User: The target is N-acyltransferase YncA: MVIRKAEIKDLKELLEIYNYEVKYGVSTLDLKLKTMKEREEWFYMHNVDNHPLFVAEVDNCVSGYASLSSYREKEAYKTTVELSIYIGEDYRKKGIASALMEFILDEAKKDERIHTVVSVITAGNEASRRLHEKFGFEFCGTIKEVGMKFGEYRDIENYRLGV
The starting minibinder is: GKKEAEEFLKKFVKRALKLLRALFAGELPPDADKTYKELKEELKKSKMLDKNSRDTPEYMLKRIKEEIEERKKKRAAGGGN

Predicted complex (target, then binder):
Amino acid sequence: MVIRKAEIKDLKELLEIYNYEVKYGVSTLDLKLKTMKEREEWFYMHNVDNHPLFVAEVDNCVSGYASLSSYREKEAYKTTVELSIYIGEDYRKKGIASALMEFILDEAKKDERIHTVVSVITAGNEASRRLHEKFGFEFCGTIKEVGMKFGEYRDIENYRLGV
Amino acid sequence: GKKEAEEFLKKFVKRALKLLRALFAGELPPDADKTYKELKEELKKSKMLDKNSRDTPEYMLKRIKEEIEERKKKRAAGGGN
Repeated sequence: MVIRKAEIKDLKELLEIYNYEVKYGVSTLDLKLKTMKEREEWFYMHNVDNHPLFVAEVDNCVSGYASLSSYREKEAYKTTVELSIYIGEDYRKKGIASALMEFILDEAKKDERIHTVVSVITAGNEASRRLHEKFGFEFCGTIKEVGMKFGEYRDIENYRLGV
Repeated sequence: GKKEAEEFLKKFVKRALKLLRALFAGELPPDADKTYKELKEELKKSKMLDKNSRDTPEYMLKRIKEEIEERKKKRAAGGGN
């Protein structure tokens, strides 16, 4: 397994991994599939500023990715970034999420422009909860029934890590 | 230093993305060629960016050039008497 900075050639796999979760999962509460152009715009907002984007390669395939992105638009939030980790459907339970988490948090600790990492996960994802606990994230509370997906209201659980 | 490099990169990406979004919507801004040339010269002259920081700007410049040419091609193909 190789973890490296995302490149434009990864764009198709980055889109497919995310859109799988849009269509079938609750890891994102996006309801509409992203287009390639929308994903390309998202890509250009990364690996600039304090917003890294890394992919994990397994057998020359992109198996997952991790990103730090804007938390909120107001300038006062500039030192806070939001973590996202997504693993391709065929690559789960292979330690890839843990490897990506370790790598991107190490990058965050090296970046003086980052003070706080926030992670927002849909409630009921025990694997994600355990992963965040493993890396020392502080649980910051549940906001109940803020999303609706697959005919059910969804709670979100907020986590933070100081770096 | 690093702060100036960060500010340059942020301004570059914001300006490049604004142009690219217009092109993706099928528009051809009248200053598109000028903006492309300015962005290209700014990146070429930048001594503050390391080579790793140039990846995204380089991807954006290449894409902007492609989209400008595509818009021009479509406008020429739609031309009439």
Where do they meet?

Advisor: Binder helices 1 and 3 cover the target's helical stretch from K37 to M45, along with I8 and loop residues V48, D49 and R113. Binder L20 and M60 rest against target Y44, while binder E6, R21 and R63 form salt bridges with target R113, E41 and E40 respectively. All structures and binding changes here are computed, not measured.

User: The first round changes the binder's E to K at position 6, L to N at 17 and F to L at 24. Is that an improvement or a regression?

Advisor: A large predicted regression. No reliable bound arrangement emerges. Lysine may repel target R113, and the other replacements may cover target E41 less well, but their effects can't be separated.

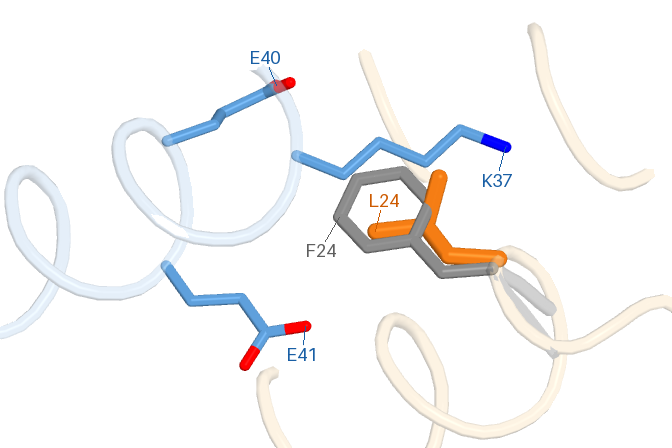
F to L at position 24, overlaid on the parent's pose near target K37, E40 and E41, with the old side chain gray, the new orange and the target blue. In every panel, a dashed line is a polar contact in that particular model; the discussion ignores those that don't recur across predictions.

User: Would you keep T to I at position 56 or drop it?

Advisor: Keep it as the new parent sequence; predicted binding improves. On helix 3, threonine touches target Y44 and V48 and hydrogen-bonds to the H46 backbone. Isoleucine instead lies against target I8, F43 and Y44, a hydrophobic patch that plausibly suits it. Binder E67 also gains a salt bridge with target K37.

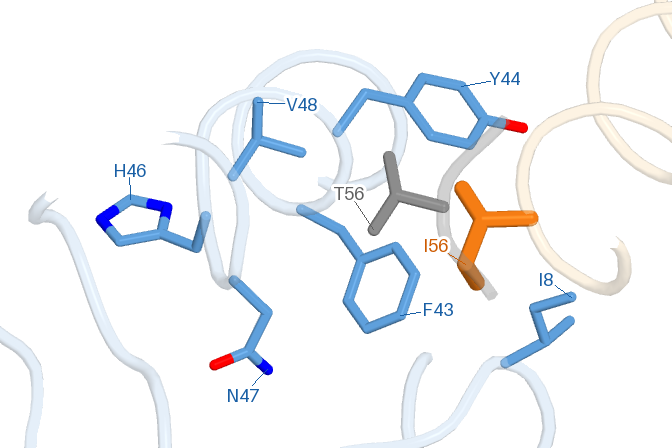
T to I at position 56, near target I8, F43, Y44 and V48.

User: Do E to L at position 6, M to E at 60 and R to F at 63 make a stronger binder or a weaker one?

Advisor: A far weaker one, in the prediction. Its placement is uncertain. The replacements remove the charges that pair with target R113 and E40 and put an acid where methionine meets target Y44; any could contribute.

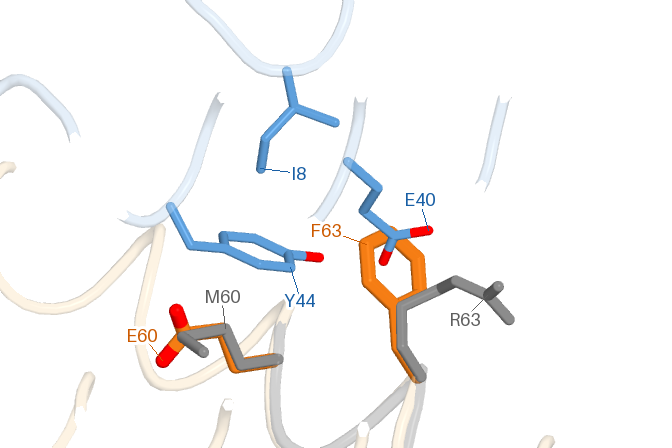
R to F at position 63 and M to E at 60, overlaid on the parent's pose near target I8, E40 and Y44.

User: If built, would S to D at position 46 beat the parent sequence?

Advisor: Probably not; they are predicted to be even, so the parent stays. Neither side chain at this binder loop position keeps contact with the target.

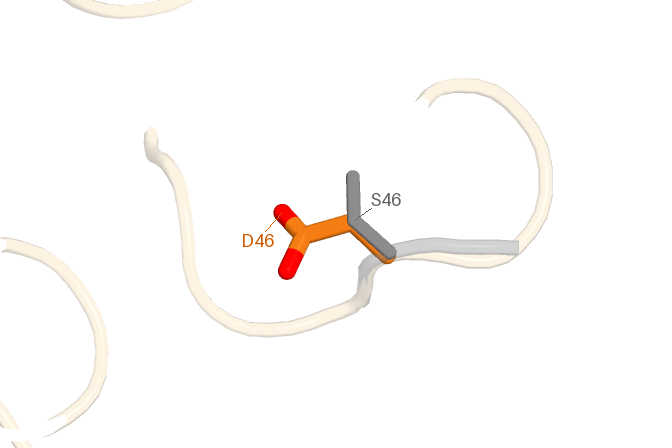
S to D at position 46, with no target residue close enough to show.

User: Are E to D at position 6, K to Y at 10 and L to F at 17 an improvement or a regression?

Advisor: A large computed regression. The shorter aspartate no longer reaches target R113, and tyrosine touches target D49 without lysine's salt bridge. Phenylalanine keeps leucine's neighbors, target E41, Y44 and M45. The lost charge pairs are plausible causes, though neither is tested alone.

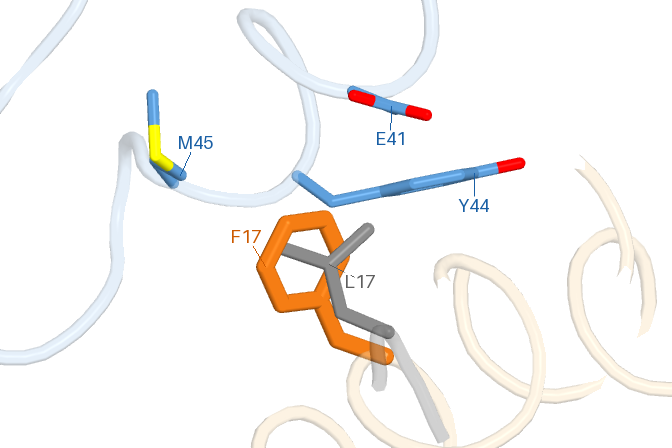
L to F at position 17, near target E41, Y44 and M45.

User: Keep or drop K to L at position 10, F to M at 24 and R to L at 63?

Advisor: Drop them; predicted binding suffers greatly. There is no dependable pose to inspect, but leucines cannot reproduce the salt bridges to target D49 and E40.

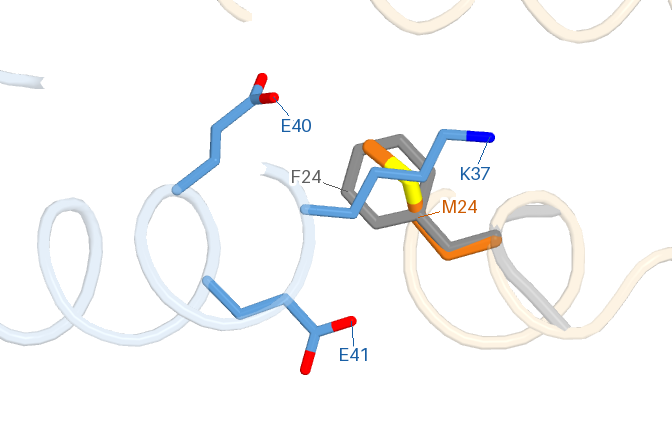
F to M at position 24, overlaid on the parent's pose near target K37, E40 and E41.

User: Stronger or weaker with I to T at position 56, P to Y at 57 and K to R at 73?

Advisor: Stronger, as modelled, making this the parent sequence. The restored threonine keeps target F43 and Y44 but loses I8. Tyrosine hydrogen-bonds to the target Y44 backbone, where proline had no lasting contact, and position 73 stays off the interface. Binder N52 gains a hydrogen bond to the target A6 backbone, while binder K10 loses its salt bridge. The new bonds may outweigh the losses, but no single replacement earns the credit.

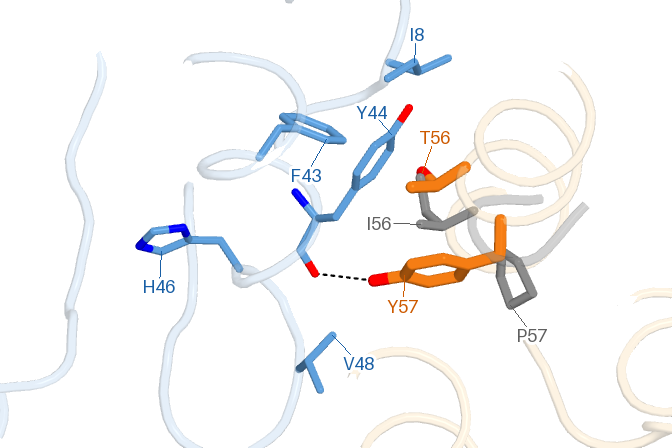
I to T at position 56 and P to Y at 57, near target I8, F43, Y44 and V48.

User: Would L to K at position 9, A to G at 16 and R to K at 21 beat that parent?

Advisor: Most likely yes, by the prediction, and all three carry forward. Leucine only grazes target V48, whereas K9 lies against it and hydrogen-bonds to the target N47 backbone. Position 16 makes no steady contact, and K21 touches target E41 without arginine's salt bridge. Binder E6 gains a hydrogen bond to the target D49 backbone as binder Y57 loses its own to Y44. A better grip on the loop may explain the gain.

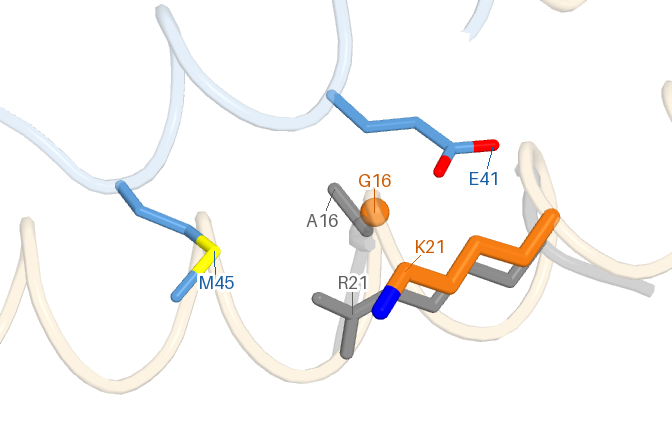
R to K at position 21 and A to G at 16, near target E41 and M45.

User: Improvement or regression for T to V at position 56, Y to F at 59 and E to D at 67?

Advisor: A predicted regression. Valine adds contact with target I8, phenylalanine keeps tyrosine's contact there, and aspartate loses a faint touch on target K37. Binder K9 also loses its hydrogen bond, which may matter, but the cause is unclear.

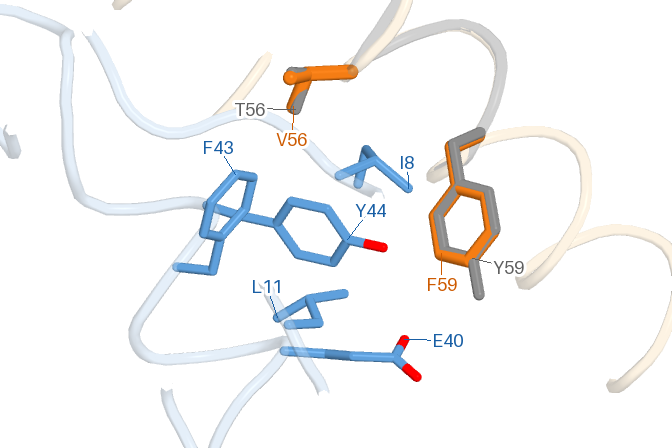
T to V at position 56 and Y to F at 59, near target I8, E40, F43 and Y44.

User: Would you keep N to I at position 52?

Advisor: Either way; computed binding hardly shifts, and the parent stands. The hydrogen bond to the target A6 backbone gives way to contact with target E7, perhaps an even trade.

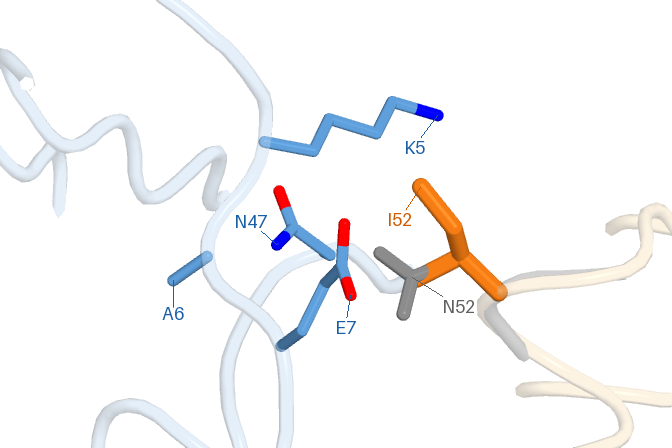
N to I at position 52, near target K5, A6, E7 and N47.

User: Is F to D at position 24 stronger or weaker?

Advisor: Neither; it is predicted to bind about equally, so phenylalanine stays. The ring spans target K37, E40 and E41, while aspartate touches only K37 and sits near the like-charged E41. Binder Y59 picks up contact with target E40, possibly compensating. The ring seems dispensable.

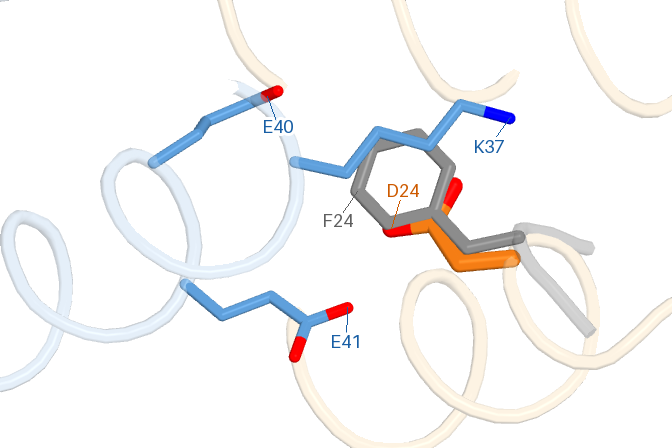
F to D at position 24, near target K37, E40 and E41.

User: Would K to Q at position 10, Y to W at 57 and R to Q at 63 beat the parent sequence?

Advisor: Probably not; they are predicted to fall far short. No trustworthy pose forms. Binder Y57 only brushes target V48 in the parent, so suspicion falls more on the positive charges removed beside target D49 and E40.

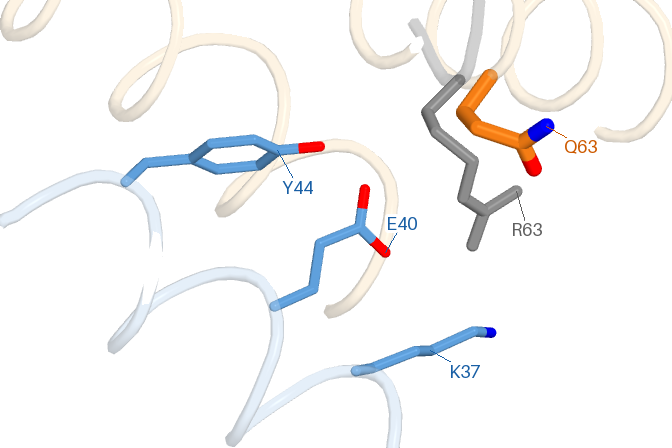
R to Q at position 63, overlaid on the parent's pose near target K37, E40 and Y44.

User: Is L to R at position 20 an improvement or a regression?

Advisor: A regression, as computed. Arginine retains leucine's contact with target Y44, adding a salt bridge to E40 and a hydrogen bond to the K37 backbone. However, binder F24 loses target E40 and E41. Burying a long, charged side chain may cost more than its new bonds return.

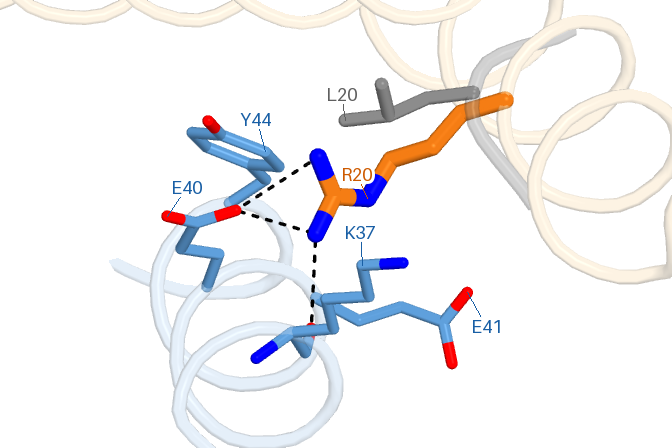
L to R at position 20, near target K37, E40, E41 and Y44.

User: Keep or drop L to M at position 17?

Advisor: Either way; predicted binding is about level, so leucine remains. Methionine loses target M45 but still covers E41 and Y44, which apparently suffices.

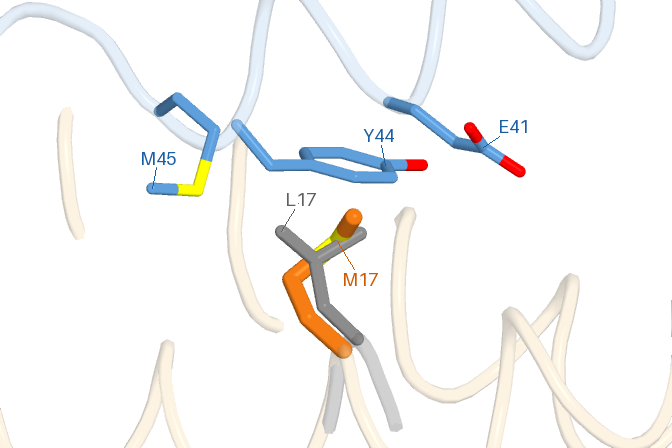
L to M at position 17, near target E41, Y44 and M45.

User: Stronger or weaker with R to Y at position 63?

Advisor: Much weaker, in the prediction. Tyrosine still touches target E40 but cannot form arginine's salt bridge, and binder K9 loses its hydrogen bond. This lone replacement suggests the charge pair matters, consistent with the steep drop in every round that removes R63.

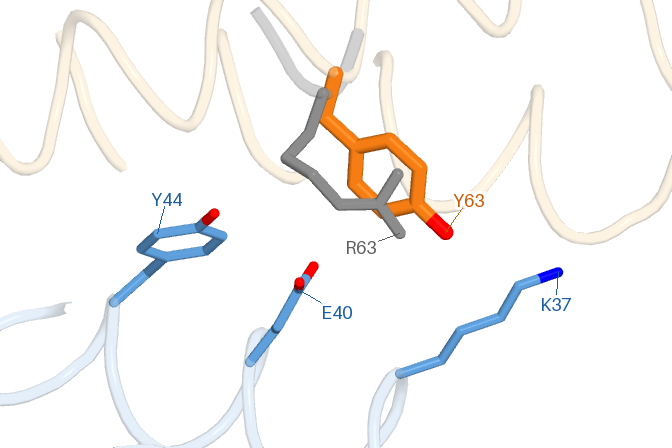
R to Y at position 63, near target K37, E40 and Y44.

User: Which design is best overall?

Advisor: The parent sequence from round eight, predicted to bind far better than the start: GKKEAEEFKKKFVKRGLKLLKALFAGELPPDADKTYKELKEELKKSKMLDKNSRDTYEYMLKRIKEEIEERKRKRAAGGGN

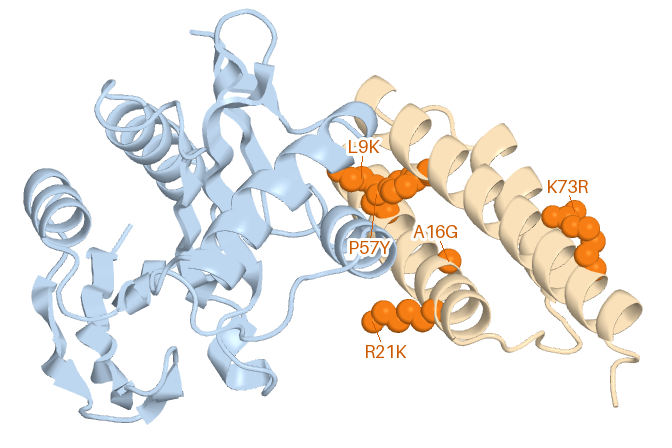
The final complex, with the target pale blue, the binder pale orange and side chains that differ from the start as orange spheres.

User: What does this target want from a binder?

Advisor: The predictions most clearly favor arginine at binder position 63, paired with target E40. Around target Y44 they favor hydrophobic side chains: leucine at 20, leucine or methionine at 17 and, less certainly, methionine at 60. Position 56 accommodates threonine or isoleucine against target F43 and Y44.

Binder E6 facing target R113, and K9 and K10 along the target's N47 to D49 loop, also look useful, though that evidence comes from combined replacements. Binder positions 24, 46 and 52 tolerate the single changes tried. The predictions argue against removing R63, putting arginine at 20, or giving up several salt bridges at once.